# Side-chain swaps in a nanobody against a Synechococcus MliC family protein

The target, an MliC family protein from an unclassified Synechococcus: MAASLKGRIPLTEAAPLRVELREQAHYRCRGGGEVRASYYSLNDDSLAFVRLILPGGSRQTLPNIVSGSGARYSDDASMVWWVKGDGAFAQTRGSDGSWETSLEDCRLKRP

The starting nanobody, numbered sequentially rather than by an antibody scheme: QVQLQESGGGLVQAGGSLRLSCAASGNTSSIYEMGWYRQAPGKEREFVAAISRGGRTDYADSVKGRFTISRDNAKNTVYLQMNSLKPEDTAVYYCASNPLGYWGQGTQVTVSS

Computed backbone of the complex, before any changes:
């Protein structure tokens, strides 16, 4: 029995993907709700996304998608997080399938 | 915060070339992607090209084969080489950075026939 069978590393396997944290931001929105956002990208640059903690504590992970202004993060099904510099807003799907603003005028907090 | 400054725009004859530059300053270590967008009079701003920290590029179909995006990591600067220019490439060209969507003020490119 060859000793290398248990210790072998496939030569064709790509290097492990790693998630790189790029930016963290804390927002206060109109009405007082707060959003915590952590912006990530993969080490091979194939994907970027945001992780959100929304008012009430629910969590969302949304990929970066092409936008005509600012930076847009969306699963294109349930939520959009749209960022332009230190401002942002959120949209969610309404019952009729249209996008509705759910958090507006979110502004970056300073420590 | 990130500041972006575009340069290199101007007037050029159809078939000509221009090279745009976008220099980033401020918290540049957080930037994972920089790109170019353009807006012609009366039109919505549209995506042109983007480049990631690692050099992965993406292009709008309308510019593939004519435009090349590149970067100089040491200078925190991204370039857009625009060849075989057409009158429909006339627009203000904006540089943008992610993750937070900061944008420059724009540089005018005008292509005459």
């Amino acid at each position: 029995m060859a000793a290398s069978l248990k210790g072998r590393i496939p030569l064709t396997e790509a290097a492990p993907l790693r998630v790189e944290l790029r930016e963290q931001a804390h927002y206060r929105c109109r009405g007082g709700g707060e959003v915590r956002a952590s912006y990530y990208s993969l080490n091979d640059d194939s994907l970027a996304f945001v992780r959100l903690i929304l008012p009430g504590g629910s969590r969302q992970t949304l990929p970066n998608i092409v936008s005509g202004s600012g930076a847009r993060y969306s699963d294109d099904a349930s939520m959009v997080w749209w960022v332009k510099g230190d401002g942002a807003f959120a949209q969610t799907r309404g019952s009729d399938g249209s996008w509705e603003t759910s958090l507006e005028d979110c502004r970056l907090k300073r420590p | 915060q990130v500041q972006l400054q575009e340069s290199g725009g101007g007037l050029v004859q159809a078939g000509g070339s221009l090279r745009l530059s976008c220099a980033a300053s401020g918290n540049t270590s957080s930037i994972y992607e920089m790109g170019w967008y353009r807006q012609a009079p009366g039109k919505e701003r549209e995506f042109v090209a983007a480049i990631s920290r690692g050099g992965r590029t993406d292009y709008a179909d309308s510019v593939k084969g004519r435009f090349t995006i590149s970067r100089d990591n040491a200078k925190n600067t991204v370039y857009l080489q625009m060849n075989s220019l057409k009158p429909e490439d006339t627009a203000v060209y904006y540089c943008a950075s992610n993750p937070l969507g900061y944008w420059g003020q724009g540089t005018q490119v005008t292509v005459s026939s």

Nothing was measured in a laboratory, and every structure and outcome here is a computed prediction.

Design 1. Binding to the target after Y102F was tentatively predicted to be reduced. Y102, in the binder's CDR3 loop, had rested against target G85. Phenylalanine lacks only the hydroxyl, so that group may have mattered, but the variant could not be placed reliably. The starting sequence remained the working design.

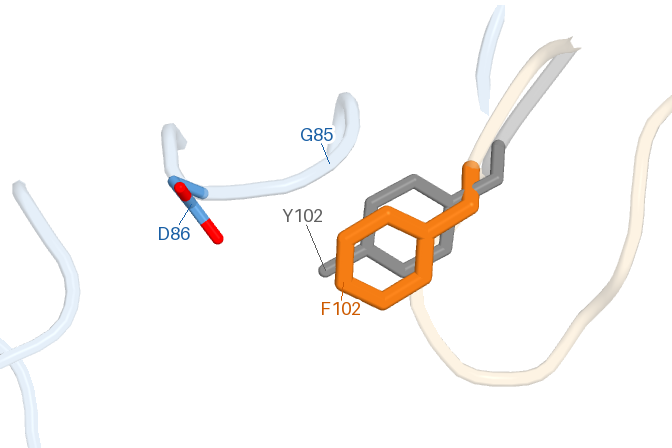
Y102F beside target G85 and D86, with the old side chain gray, the new one orange and target residues blue. Each close-up shows one of several predicted models, with close polar atoms joined by dashes; only those that persist from model to model count as bonds in the text.

Design 2. For S30Y+Y32D+P99Y+G101T, the computed verdict was a severely impaired binder. In CDR1, S30 had touched target E23, while Y32 lay against target R22, S41 and A48 and hydrogen-bonded to N64. In CDR3, P99 had met target Y39 and Y73, and G101 had grazed the surface. No dependable arrangement emerged, and no single swap could be blamed.

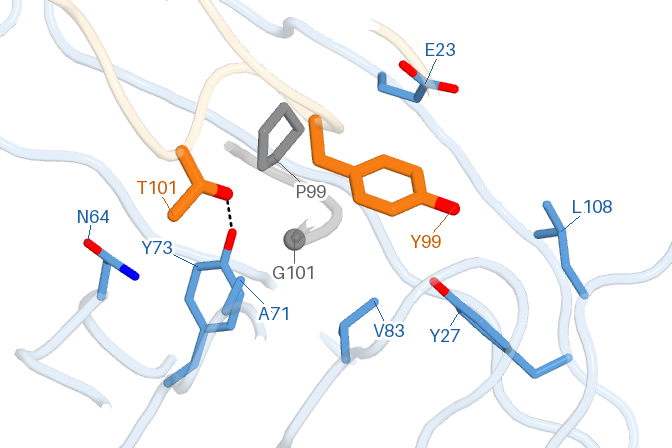
P99Y and G101T among target residues including E23, Y73 and V83.

Design 3. After S30V+Y32F+R56K+G101D, the binder was expected to show a large loss in affinity relative to the working design. The swaps removed the hydroxyls at 30 and 32, shortened the CDR2 residue lying against target D45 and S46, and put a charge near target V83. Any of these could have contributed, as the new contacts were uncertain.

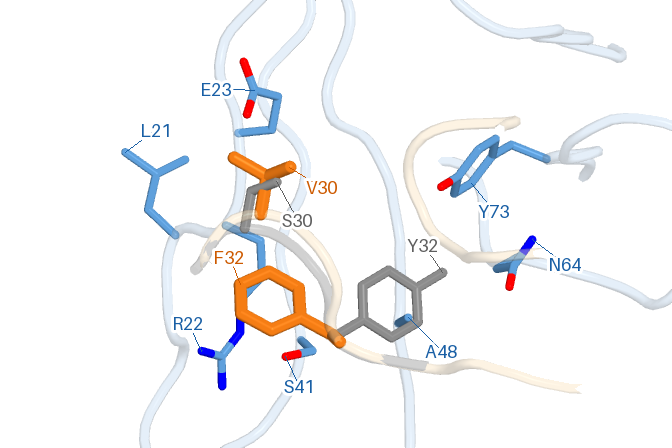
Y32F and S30V overlaid on the earlier design's pose, near target R22, E23 and N64.

Design 4. Following G101R, the binder was predicted to hold the target less tightly. G101 had lightly brushed target G70, A71, V83, K84 and G85. The variant found no convincing position, perhaps because a spot so close to the surface left little room for arginine.

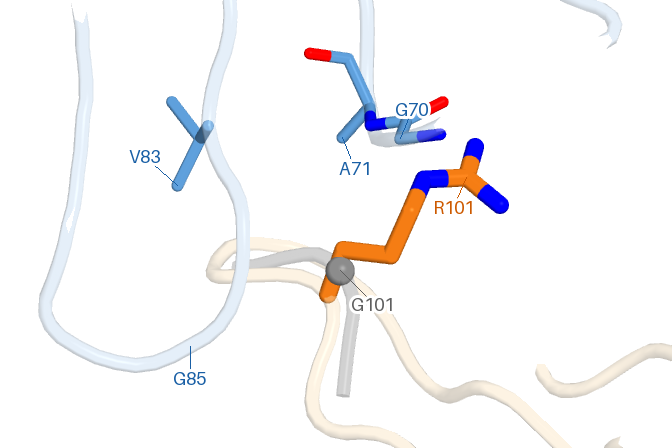
G101R beside target G70, A71, V83 and G85.

Design 5. Predicted binding after E33R was improved, tentatively, and this became the working design. In CDR1, the glutamate had grazed target N64, and the arginine only grazed target D45. A positive charge plausibly suited the acidic D44 and D45 loop better. Elsewhere, binder framework residues R45 and W103 gained hydrogen bonds to the backbones of target G68 and G70, respectively, and binder R56 settled against target D44. Binder N27, Y32 and G54 gave up their respective contacts with target E23, A48 and D45.

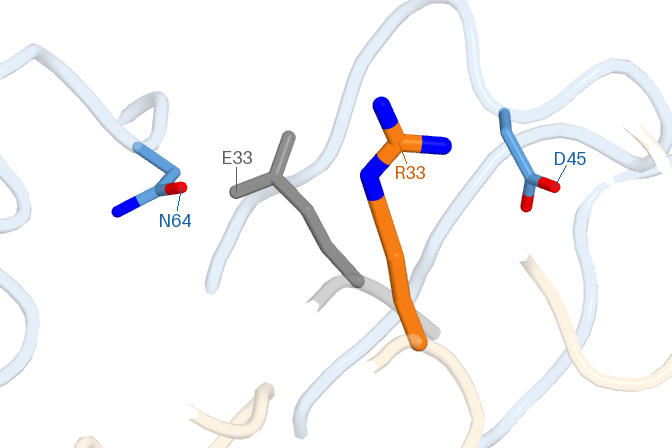
E33R with target D45 and N64.

Design 6. The Y32I+R33K+R56G+P99L variant was predicted to be a badly impaired binder. It replaced the ring lying on target R22 and S41, the newly adopted R33, the arginine bonded to the backbone of target D44, and the proline against target E23 and Y39. The modelled complex was unreliable, and the effects could not be separated.

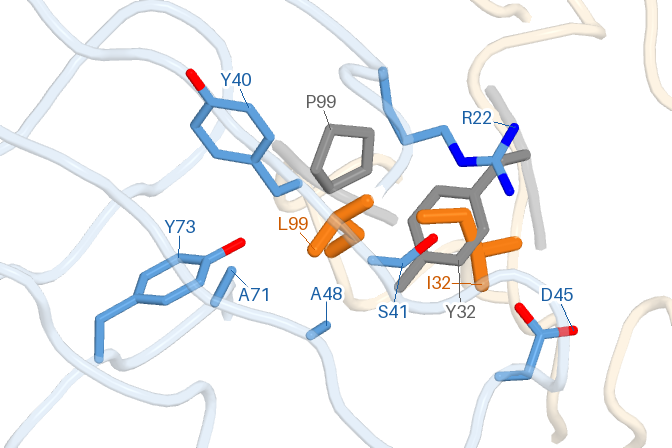
P99L and Y32I near target R22, S41, D45 and Y73.

Design 7. After S30K+R33K+R56K+G101M, computed affinity fell far below that of the working design. Positions 33 and 56 kept their charge near the target's acidic loop, while long side chains replaced S30, beside target E23, and G101. Crowding at 101 would agree with design 4, but there was no trustworthy structure to confirm it.

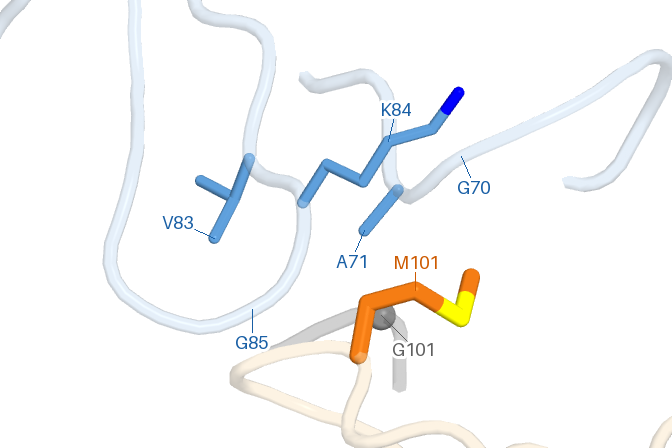
G101M beside target G70, A71, V83, K84 and G85.

Design 8. Following L100I, the binder was expected to bind much less tightly. L100 in CDR3 had nestled against target Y39 and V83 and made a backbone hydrogen bond with G85. Isoleucine is just as large and hydrophobic but branches closer to the backbone. Shape therefore seemed to matter, although the variant's placement was unresolved.

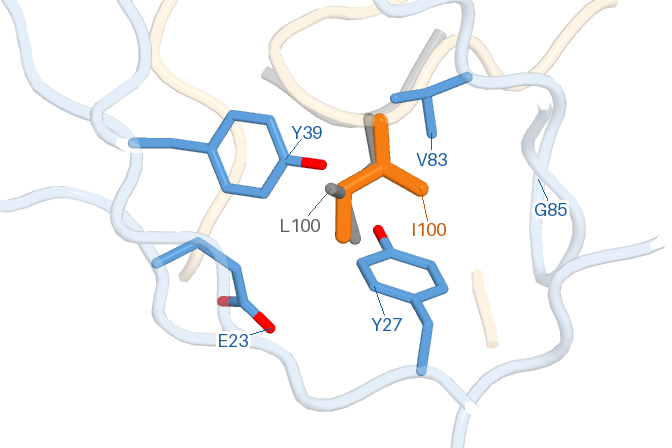
L100I among target Y27, Y39, V83 and G85.

Design 9. Binding after R56K alone was tentatively predicted to improve, and the swap joined E33R in the working design. Arginine had hydrogen-bonded to the backbone of target D44, whereas lysine lay against both D44 and D45. Binder Y32 left target S41 and gained hydrogen bonds to R22 and D45, and binder Q1 reached target D86. The slimmer side chain may have allowed better seating, a benefit hidden by the accompanying swaps in designs 3 and 7.

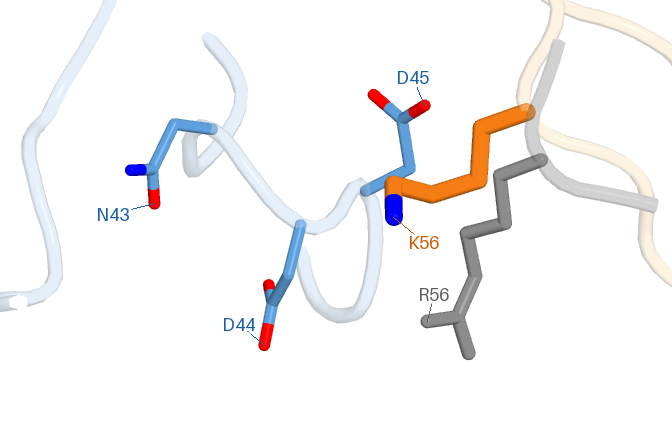
R56K beside target N43, D44 and D45.

Design 10. The computed verdict on S52K was an impaired binder. S52 in CDR2 had hydrogen-bonded to target D45, and lysine instead lay against that residue and bonded to its backbone. Binder Y32 lost its hydrogen bonds to target R22 and D45, and binder R53 came near the like-charged target R22. These costs apparently outweighed closer contact between binder S30 and target E23.

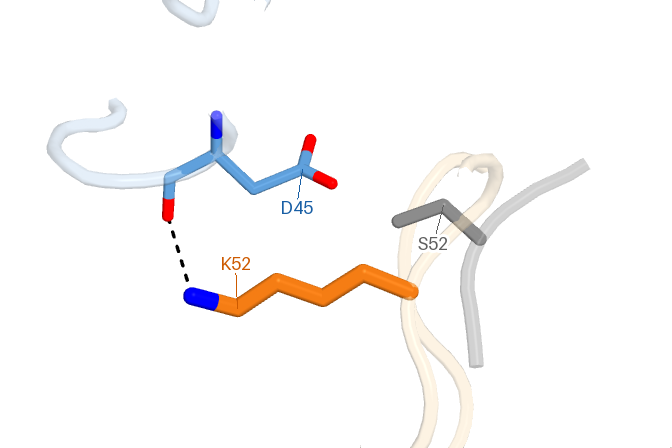
S52K next to target D45.

Design 11. After Y32V, the binder showed a large predicted loss in affinity. Tyrosine had both pressed against and hydrogen-bonded to target R22 and D45. Valine, short and nonpolar, probably could not span them, and the variant had no well-defined position on the target.

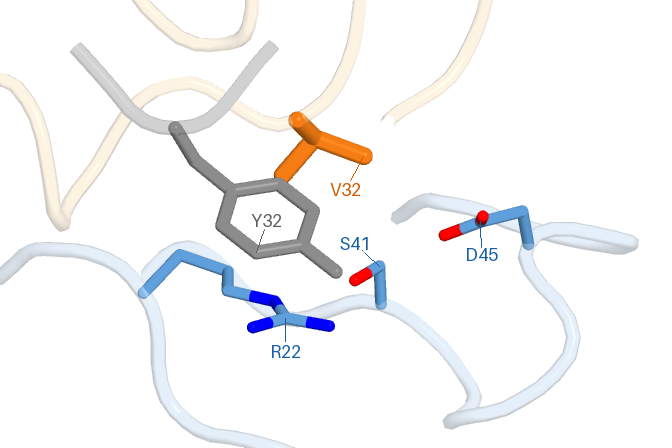
Y32V with target R22, S41 and D45.

Design 12. Following Y32I, modelled binding was also much less tight, with no reliable placement. Isoleucine adds a carbon to valine but offers neither a flat ring nor a polar group to target R22 and D45. Hydrophobic character alone seemed insufficient here.

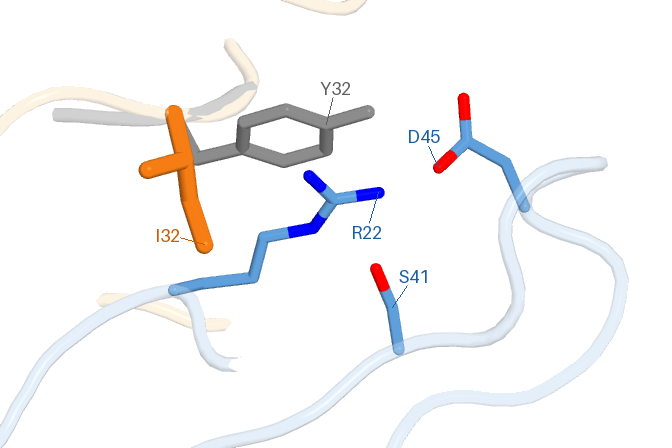
Y32I overlaid on the earlier design's pose, with target R22, S41 and D45.

Design 13. Predicted binding after S30T was reduced, tentatively. Serine had by now only skimmed target E23, and threonine made fuller contact, while binder Q1 lost touch with target D86. Added local packing thus brought no overall benefit, for reasons the contacts left unclear.

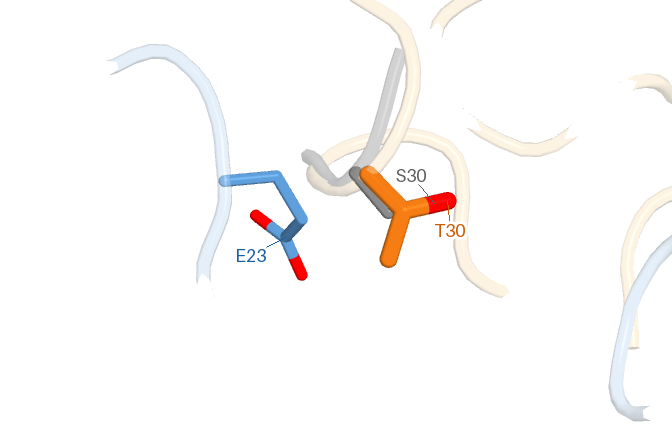
S30T next to target E23.

Design 14. For K56Y, the predicted verdict was an impaired binder. Tyrosine kept lysine's contacts with target D44 and D45 and added N43, while binder Q1 again parted from target D86. A bulky neutral ring that made no hydrogen bond was probably a poorer partner for this acidic loop.

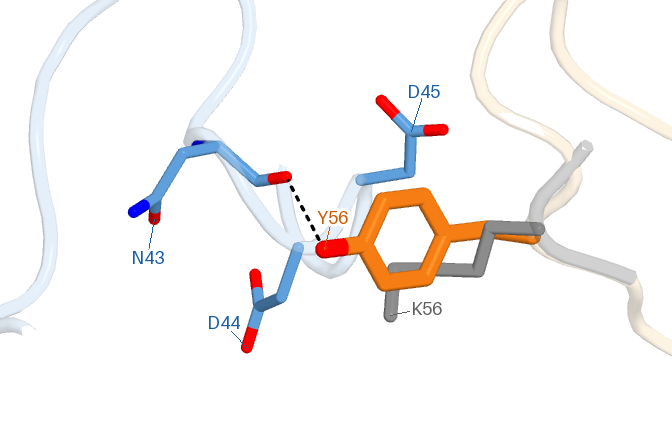
K56Y beside target N43, D44 and D45.

Design 15. After S52A+K56V+L100Y+Y102W, a steep loss in affinity was expected. The CDR2 swaps stripped polar groups from beside target D45. The CDR3 swaps enlarged the leucine on target Y39 and V83 and replaced the tyrosine now bonded to target D86. Both patches may have suffered, but the modelled complex was too uncertain to tell.

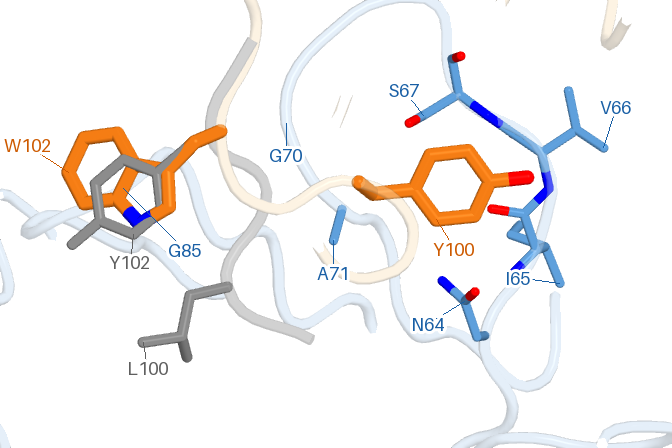
L100Y and Y102W overlaid on the earlier design's pose, near target N64, G70, A71 and G85.

Design 16. Following S29F+Y32W+K56N+D58N, the binder was predicted to bind more tightly, and all four swaps entered the working design. W32 preserved tyrosine's packing against target R22 and D45 and a hydrogen bond to D45, though not the one to R22. N56 stayed against target D44 and D45 and added hydrogen bonds to D45 and the N43 backbone. Positions 29 and 58 made no lasting target contact before or after. The contacts pointed toward 32 and 56, but no swap was tested alone.

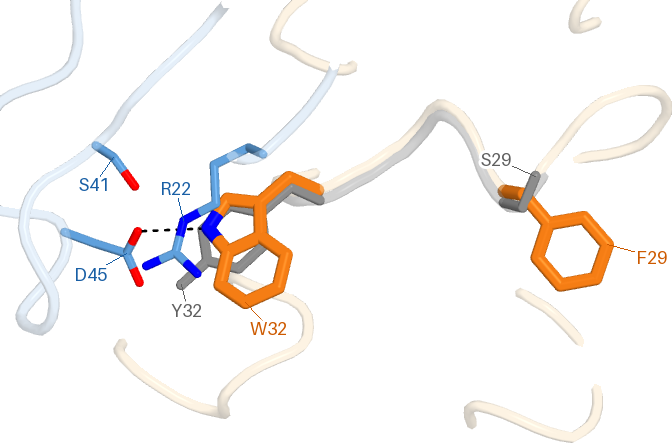
Y32W and S29F, shown with target R22, S41 and D45.

Design 17. Binding after G101L was tentatively predicted to be greatly reduced. In the working design, the G101 backbone hydrogen-bonded to that of target G85. The variant could not be positioned with confidence. As with arginine, a side chain may have crowded the surface or disfavored a backbone shape that glycine adopts easily.

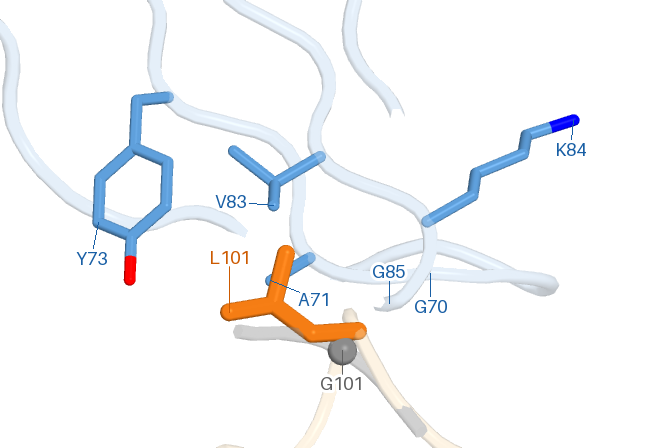
G101L overlaid on the earlier design's pose, near target A71, V83 and G85.

Design 18. The computed verdict on L100T was a severely impaired binder. Threonine retained the contacts with target Y39 and V83 and the backbone bond to G85. However, binder Y102 lost its hydrogen bond to target D86, and binder W103 left target G68. Like isoleucine, threonine branches near the backbone, and it probably filled leucine's site poorly enough to shift its neighbors.

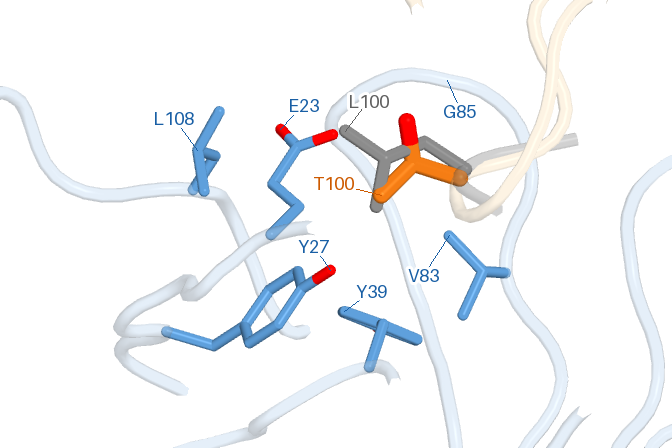
L100T among target Y27, Y39, V83 and G85.

Design 19. After Y102F, the binder was expected to lose affinity relative to the working design. The ring still rested on target G85, but the hydrogen bond to target D86 disappeared, as did the contact of binder W103 with target G68. Together with design 1, this suggested that the hydroxyl helped to hold CDR3 in place.

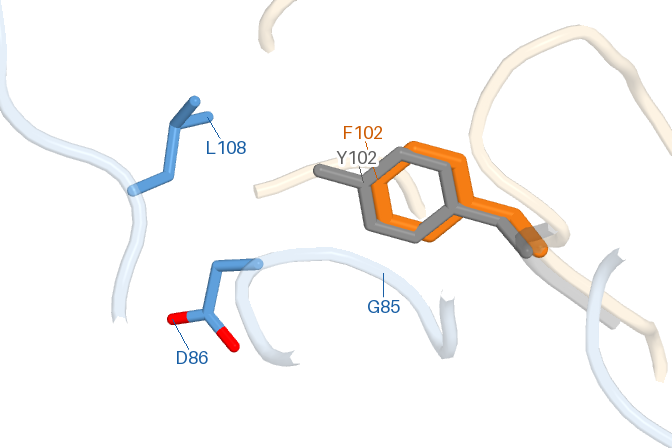
Y102F beside target G85, D86 and L108.

Design 16 was the best overall, carrying S29F+Y32W+E33R+R56N+D58N relative to the start. Its predicted binding was far better than the starting nanobody's, although its modelled interface was only moderately certain.

Its sequence: QVQLQESGGGLVQAGGSLRLSCAASGNTFSIWRMGWYRQAPGKEREFVAAISRGGNTNYADSVKGRFTISRDNAKNTVYLQMNSLKPEDTAVYYCASNPLGYWGQGTQVTVSS

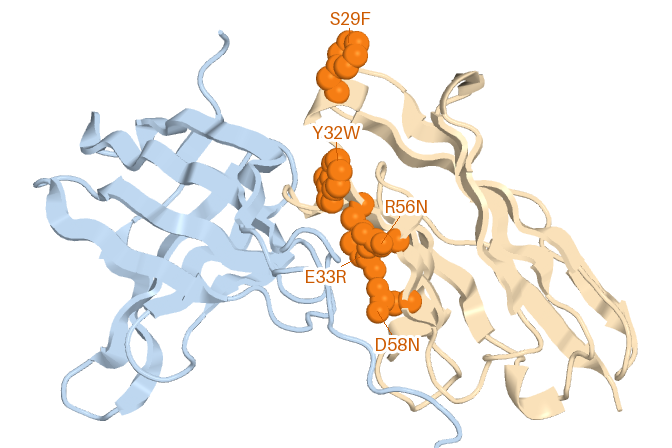
The final complex, with the target pale blue, the binder pale orange and side chains that differ from the start as orange spheres.

The predictions favored a binder that engaged two regions of this target. Around target R22 and the loop from N43 to D45, they preferred a hydrogen-bonding aromatic residue at binder position 32, serine at 52 and arginine over glutamate at 33. At 56, lysine did better than arginine or tyrosine, and asparagine belonged to the best combination.

In the second region, they favored leaving CDR3 intact: binder P99 against target E23 and Y39, L100 against target Y39 and V83, the backbones of L100 and G101 bonded to target G85, and Y102 bonded to target D86. Framework residues R45 and W103 supported this patch on the target's G68 to G70 loop. The swaps to avoid were aliphatic residues at 32, lysine at 52, threonine at 30, branching near the backbone at 100, large side chains at 101 and removal of the hydroxyl at 102.